The target is the RCK C-terminal domain of RB4869, an uncharacterized transporter from Rhodopirellula baltica: LQDTAEPVVDADRERRYVVVTSPEIYGRTLKELRLRSKYGVTIVRVQRHDVEFVPSARTRIEFGDGLVAVGEPDALAKIANAVGH

The starting design is a 74-residue minibinder: SNDGDNDDDYYDKTDKITKQLKKQLAKVKDKKEKEKIVDQVLAENGIKDAKYIKTNPGPIADMLLEIIESVLKQ

Predicted complex (target, then binder):
């Protein structure tokens, strides 16, 4: 039993801001997008029109939204490419 | 099946918690009182307290940390 008592991997999870421009993303709710299943990221905050809010499953993503995503670096790179630039 | 079968599970749970927090914190200004209510709402939803979510990462914890930060910032 040589493992650490707390196998916390927070060092592997980063927050990244990505802007939505992809038509495969905008117009859909977070529930419909299934971003954790597809990319392994959680969208924890949305910035829209100079406001920032915590989304719900029913939050519909709009063109130009800023998404704060949490996940591993590889997952964040994939979602950044998927949502736009 | 195993297809991440509940991308929306954590949103559904965090949506419930967010609504409870907003309702119970609507007239509360004191940060310490807010923190007590946050822990109470978390406990009502099967989450020991805010400290627990900070030490137990995952998509629910990620969302809840942002929700808590948001409501305490008010």

The site on the target combines a helical stretch around Lys31, Arg36 and Ser37 with strands where Val44, Val54 and Val70 lie near Arg15 and Arg45. All structures and outcomes here come from comparing predicted complexes, and none is measured. Each mutant is compared with its parent, the best design so far, and every change is in the binder.

What happens with Tyr11 to Arg in helix 1 and Met63 to Asn in helix 4?

The mutant scores below the starting design. Both changes replace a largely hydrophobic side chain with a more polar one, but neither design is placed reliably on the target, so contacts cannot explain the result.

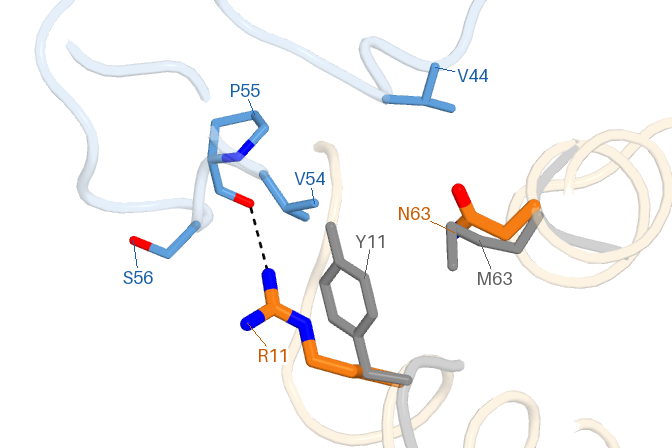
Tyr11 to Arg and Met63 to Asn near target Val44 and Val54, with the old binder overlaid on the new pose, old side chains in gray, new ones in orange and target residues in blue. Dashes in these pictures mark polar contacts in a single prediction; a bond that most other predictions lack is treated as absent in the text.

How do Tyr10 to Arg in helix 1 and Met63 to Val fare?

They are predicted to be harmful. Valine keeps position 63 hydrophobic with a shorter reach, though without a dependable pose the loss cannot be traced to either change.

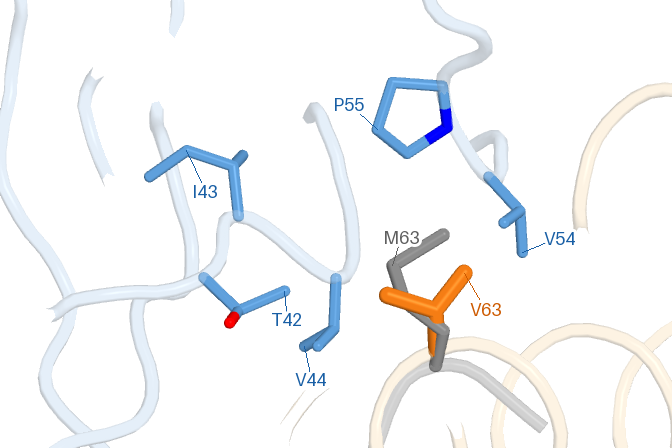
Met63 to Val, with target Thr42, Val44 and Val54.

What about Tyr11 to Thr, with Asp62 to Ile and Ile67 to Trp in helix 4?

This mutant scores below the parent. Helix 4 loses a charge and gains hydrophobic bulk, yet the binder's placement stays uncertain.

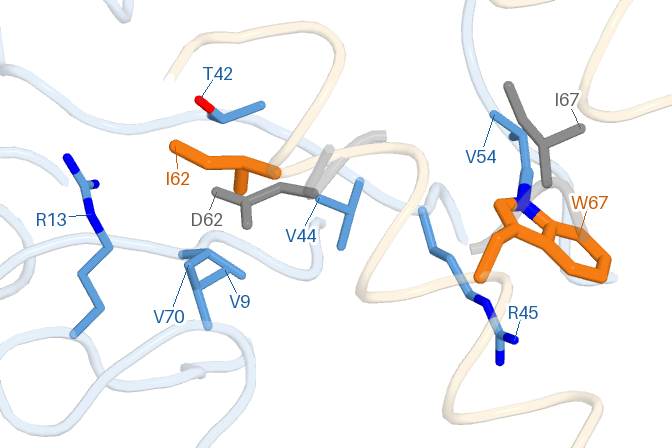
Asp62 to Ile and Ile67 to Trp, with target Val44, Arg45 and Val54.

What comes of Asp15 to Ser in helix 1 and Glu66 to Gln in helix 4?

Removing these negative charges is predicted to be harmful. There are still no trustworthy contacts to interpret, and the starting design remains the parent.

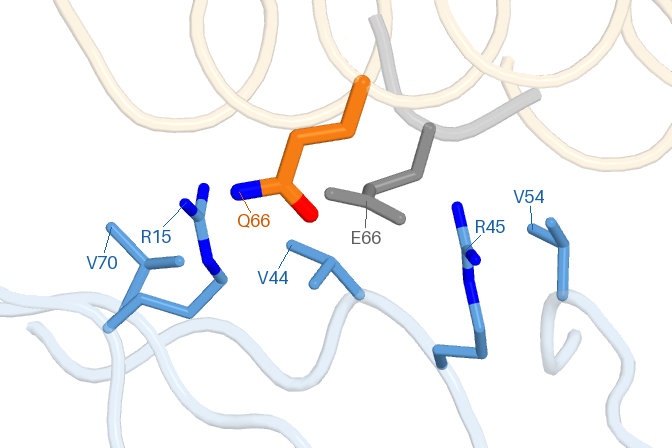
Glu66 to Gln, with target Val44, Arg45 and Val54.

What do Gly58 to Leu, in the loop before helix 4, and Glu66 to Gly do?

The modelled interface improves, and both changes are carried forward. The binder now has a defined pose, in which Gly66 grazes target Arg45 and Val54 while Leu58 makes no lasting contact. Removing the side chain at 66 may let the helix approach more closely than glutamate or glutamine allows, but the changes are not tested separately.

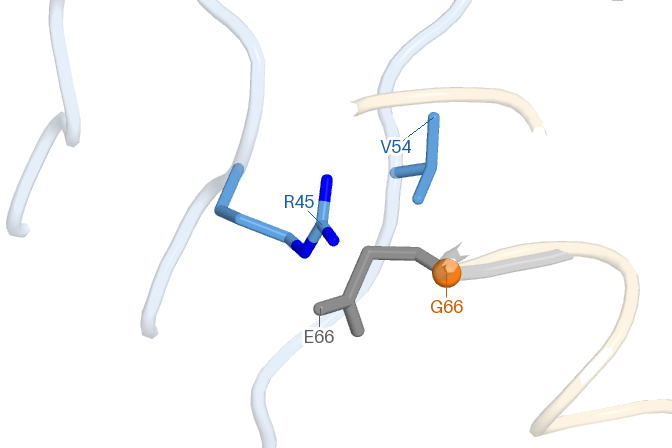
Glu66 to Gly near target Arg45 and Val54, with the old binder overlaid on the new pose.

What follows from Asn6 to Asp in the N-terminal loop and Asp8 to Pro in helix 1?

The pair is predicted to be harmless, scoring about level with the parent, which is kept. Asp6 rests against target Arg34 and Ser37, where asparagine only brushed Ser37. Proline, however, gives up the salt bridge to target Lys31, and binder Asp7 loses contacts with target Arg34 and Leu35. Gains and losses may cancel.

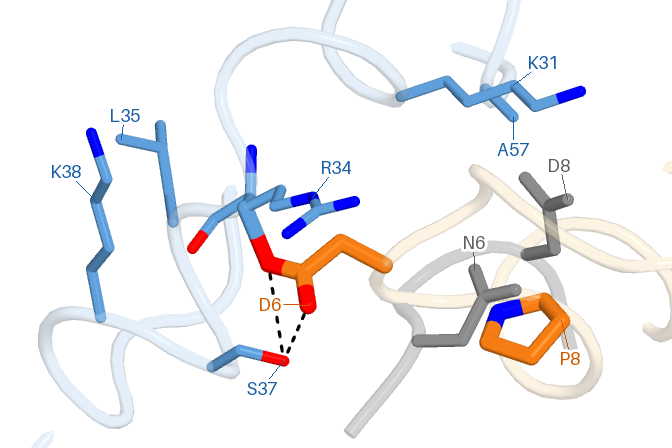
Asn6 to Asp and Asp8 to Pro, with target Lys31, Arg34 and Ser37.

How does the design respond to Asp7 to Ser, in the same loop, and Tyr10 to Val?

It scores far above the parent and replaces it. The pose shifts: Ser7 only skims target Arg36 and Ser37, without aspartate's hydrogen bonds to the target backbone, and Val10 keeps tyrosine's contact with target Arg36 but not Thr42. Binder Asp8 also loses its salt bridge to target Lys31. These losses do not explain the gain, although smaller side chains might permit a better overall fit.

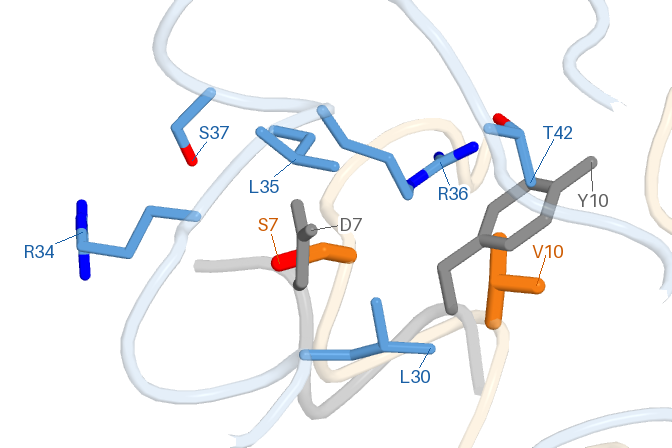
Asp7 to Ser and Tyr10 to Val, with target Arg36, Ser37 and Thr42.

What is the effect of Leu58 to Asp with Asp62 to Phe?

The modelled interface deteriorates. Position 58 only grazes target Arg13 either way. The parent's Asp62 forms salt bridges with target Arg15 and Arg45, lies against Val44, and hydrogen-bonds to Arg45 through its own backbone. Phenylalanine keeps the backbone bond and touches the same residues, but cannot offset the arginines' charge, which is the likely cost.

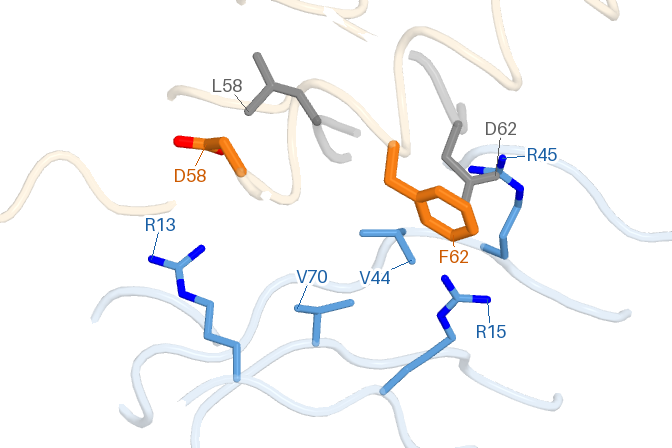
Asp62 to Phe and Leu58 to Asp, with target Arg13, Arg15 and Arg45.

And Gly4 to Trp in the N-terminal loop, with Asp62 to Glu?

The mutant scores below the parent. Trp4 finds no stable partner. Glu62 keeps the salt bridge to target Arg15 but not to Arg45, suggesting that the longer side chain misplaces the charge. Elsewhere, binder Asp8 gains contacts around target Arg36, while binder Tyr11 leaves target Pro55 and Ser56.

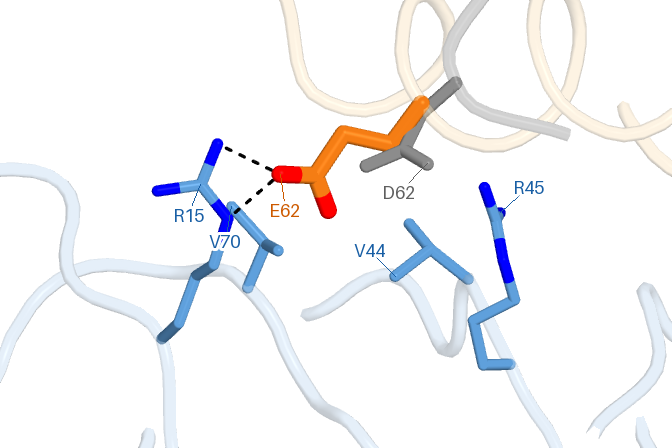
Asp62 to Glu, with target Arg15, Val44 and Arg45.

What happens when the loop changes Asp3 to Tyr and Ile47 to Leu join Ser70 to Gln in helix 4?

Together they are predicted to be helpful, and all three enter the parent. Gln70 reaches target Val54, which serine did not, lying against it and hydrogen-bonding to its backbone. Tyr3 just brushes target Arg36, and Leu47 has no lasting contact. Binder Asn6 and Asp8 gain hydrogen bonds to the target backbone at Ser37 and Arg36, respectively, while binder Tyr11 loses contacts with target Ile43, Pro55 and Ser56. Glutamine's reach is a plausible contributor, though it is not isolated.

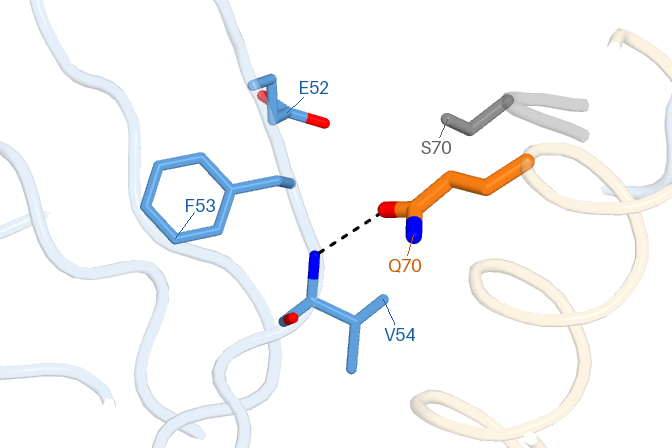
Ser70 to Gln, with target Glu52, Phe53 and Val54.

How do Pro57 to Met, in the loop before helix 4, and Gln70 to Tyr turn out?

The modelled interface deteriorates. Met57 trades a glancing contact with target Arg13 for packing against Val9, but Tyr70 loses glutamine's hold on target Val54. Binder Asp5, Asn6 and Asp8 also lose hydrogen bonds to target Arg36 or Ser37, so the cost may arise at either end of the interface.

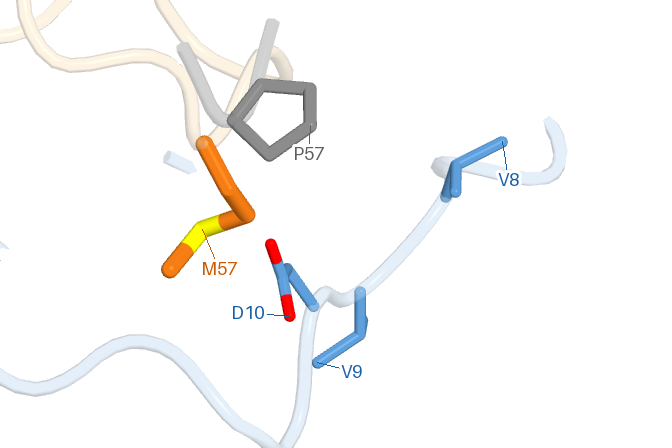
Pro57 to Met, with target Val8, Val9 and Asp10.

What about Glu35 to Tyr in helix 2, with Asp62 to Tyr?

The combination is predicted to be harmful. Binder position 35 stays off the interface. Tyr62 lies against target Arg15, Val44 and Arg45 much as phenylalanine does, and aromatic contact again seems a poor substitute for salt bridges.

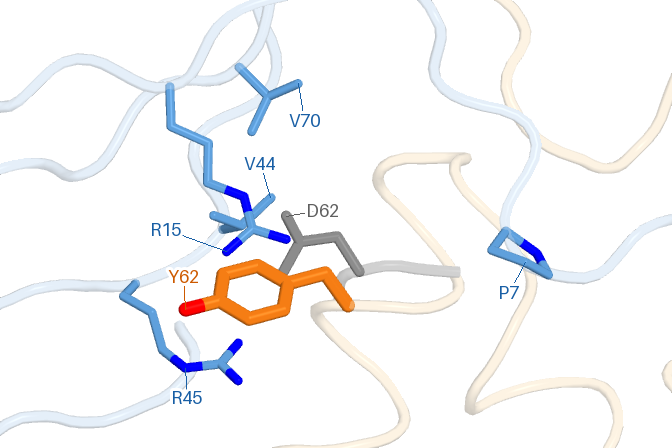
Asp62 to Tyr, with target Arg15, Val44 and Arg45.

What does Asp62 to Glu do alongside Leu65 to Ala, also in helix 4?

This mutant scores below the parent. Glu62 again pairs with target Arg15 and misses the salt bridge to Arg45. Neither residue at 65 holds the target, but binder Lys19 now sits near target Arg58, where like charges may add repulsion.

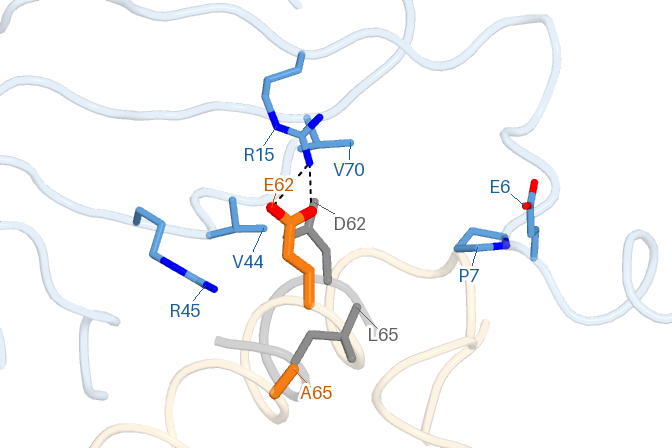
Asp62 to Glu and Leu65 to Ala, with target Arg15, Val44 and Arg45.

What results from Lys54 to Asn in helix 3, with Asp62 to Tyr?

The mutant scores far below the parent. Tyr62 hydrogen-bonds to target Arg15 but makes no salt bridge, and binder Asn6 loses its backbone bond with target Ser37. Binder position 54 has no stable contact before or after, so the size of the drop is only partly explained.

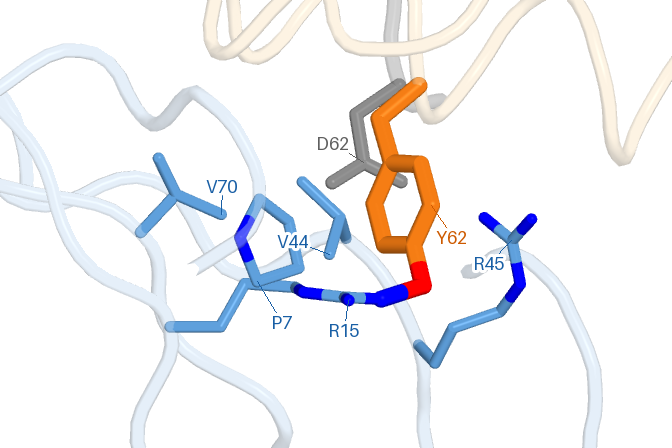
Asp62 to Tyr, with target Pro7, Arg15 and Arg45.

How do Tyr3 to Glu, Asp8 to Gly and Asp62 to Asn fare together?

The modelled interface deteriorates sharply. Asn62 is about the size of aspartate and hydrogen-bonds to target Arg45, but being neutral it forms no salt bridges. Glu3 does not engage the target, Gly8 abandons target Arg34, Arg36 and Ser37, and binder residues 5 to 7 lose their backbone hydrogen bonds there. Damage to both patches probably adds up.

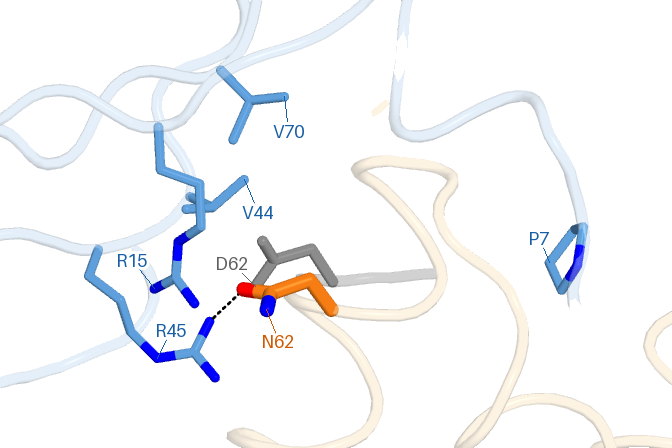
Asp62 to Asn, with target Arg15, Val44 and Arg45.

What comes of Val10 to Trp, with Pro59 to Asn at the start of helix 4?

The pair is predicted to be very harmful. Trp10 lies against target Arg36, as valine does. Asn59 keeps proline's contacts with target Thr42 and Val70 and adds a hydrogen bond to Thr42, but loses Arg13. Rigid, nonpolar proline may suit this helix start better, and a bulky ring at 10 may fit poorly, though the contacts alone do not account for so large a loss.

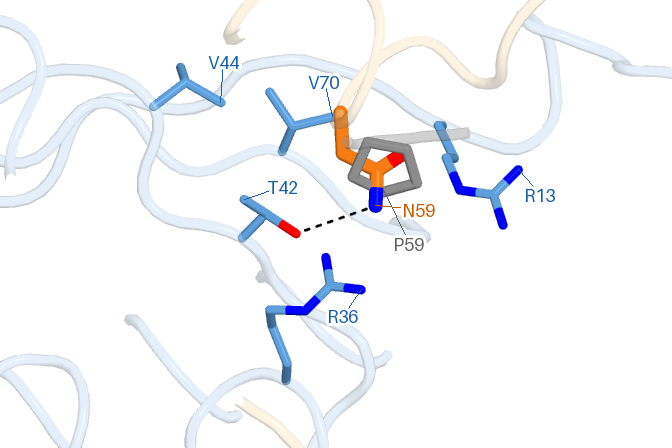
Pro59 to Asn, with target Arg13, Thr42 and Val70.

What is the effect of Asn6 to Asp, Asp62 to Glu and Gln70 to Ser?

The mutant scores far below the parent. Each change removes something: Asp6 lets go of target Arg36 and Ser37, Glu62 lacks the salt bridge to target Arg45, and Ser70 falls short of target Val54. Losses spread across the interface may explain why it fares worse than the other Glu62 mutants.

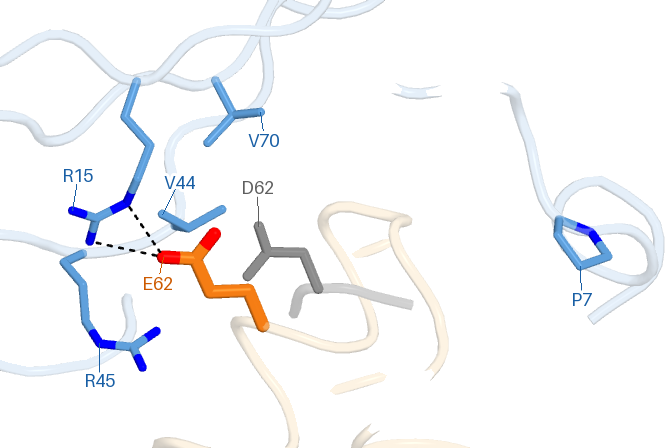
Asp62 to Glu, with target Arg15, Arg45 and Val70.

What happens to the N-terminal loop with Asp5 to Gly, Asn6 to Asp and Ser7 to Asp?

The modelled interface deteriorates. The pose shifts, and Asp7 hydrogen-bonds along the target backbone from Arg34 to Ser37. In exchange, binder Asp8 loses its own bonds to that backbone, and Gly5 cannot keep the salt bridge to target Arg36. Asp7 seems to displace an existing anchor instead of adding one.

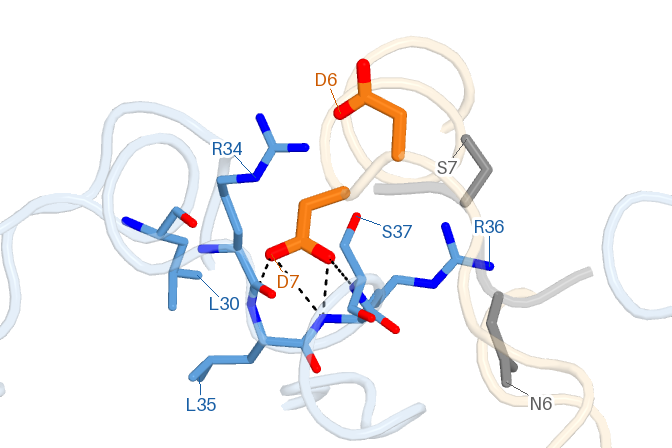
Ser7 to Asp and Asn6 to Asp near target Arg34, Arg36 and Ser37, with the old binder overlaid on the new pose.

How does Leu58 to Glu combine with Asp62 to Phe?

The pair is predicted to be harmful. Glu58 forms no lasting contact, even with nearby target Arg13, and Phe62 again exchanges salt bridges for packing, a likely cost. Binder Pro59 also leaves target Arg13, and binder Asp5 and Asn6 lose backbone hydrogen bonds to target Arg36 and Ser37.

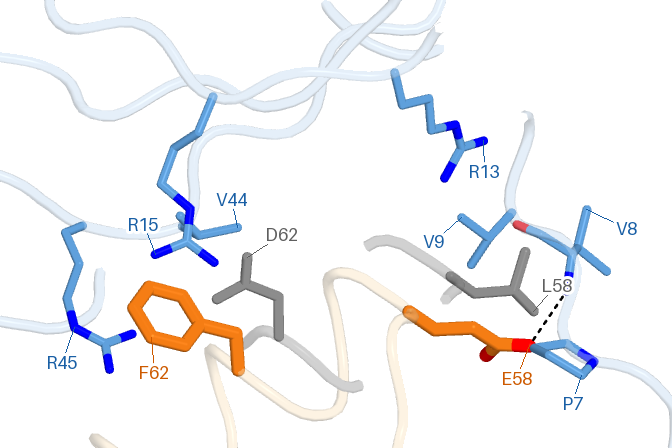
Asp62 to Phe and Leu58 to Glu, with target Arg13, Arg15 and Arg45.

Which design comes out best overall?

It carries Asp3 to Tyr, Asp7 to Ser, Tyr10 to Val, Ile47 to Leu, Gly58 to Leu, Glu66 to Gly and Ser70 to Gln. It scores far above the start, with a confidently predicted interface: SNYGDNSDDVYDKTDKITKQLKKQLAKVKDKKEKEKIVDQVLAENGLKDAKYIKTNPLPIADMLLGIIEQVLKQ

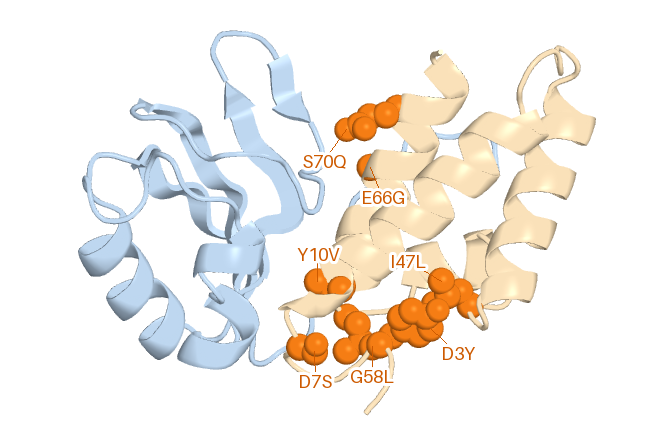
The final complex, with the target in pale blue, the binder in pale orange and side chains that differ from the start as orange spheres.

What does this target want from a binder?

Along binder helix 4, the predictions favor aspartate at 62, with the charge and length to pair with both target Arg15 and Arg45. Around it they favor nonpolar side chains: Pro59 against target Thr42 and Val70, Met63 against Val44 and Val54, and Ile67 against Val54. Glycine at 66 may leave room, and glutamine at 70 reaches the backbone of target Val54.

Near the binder's N-terminus, they favor small polar and acidic residues. Asp5 pairs with target Arg36, Asp9 and Asp12 pair with target Lys31, and Asn6, Ser7 and Asp8 hydrogen-bond around target Arg36 and Ser37. A compact Val10 rests on target Arg36, while binder Tyr11 meets target Leu30 and Ala57, and binder Asp15 meets target Ser56 and Ala57.

The predictions argue against neutral, aromatic or longer residues at 62, large rings at 10, aspartate at 7, and serine or tyrosine at 70. Extra contacts alone are not enough, since binder Tyr11 gains a hydrogen bond to target Ile43 in many mutants that score below their parent. Every mutant combines changes, so these preferences are inferences, with Asp62 the best supported.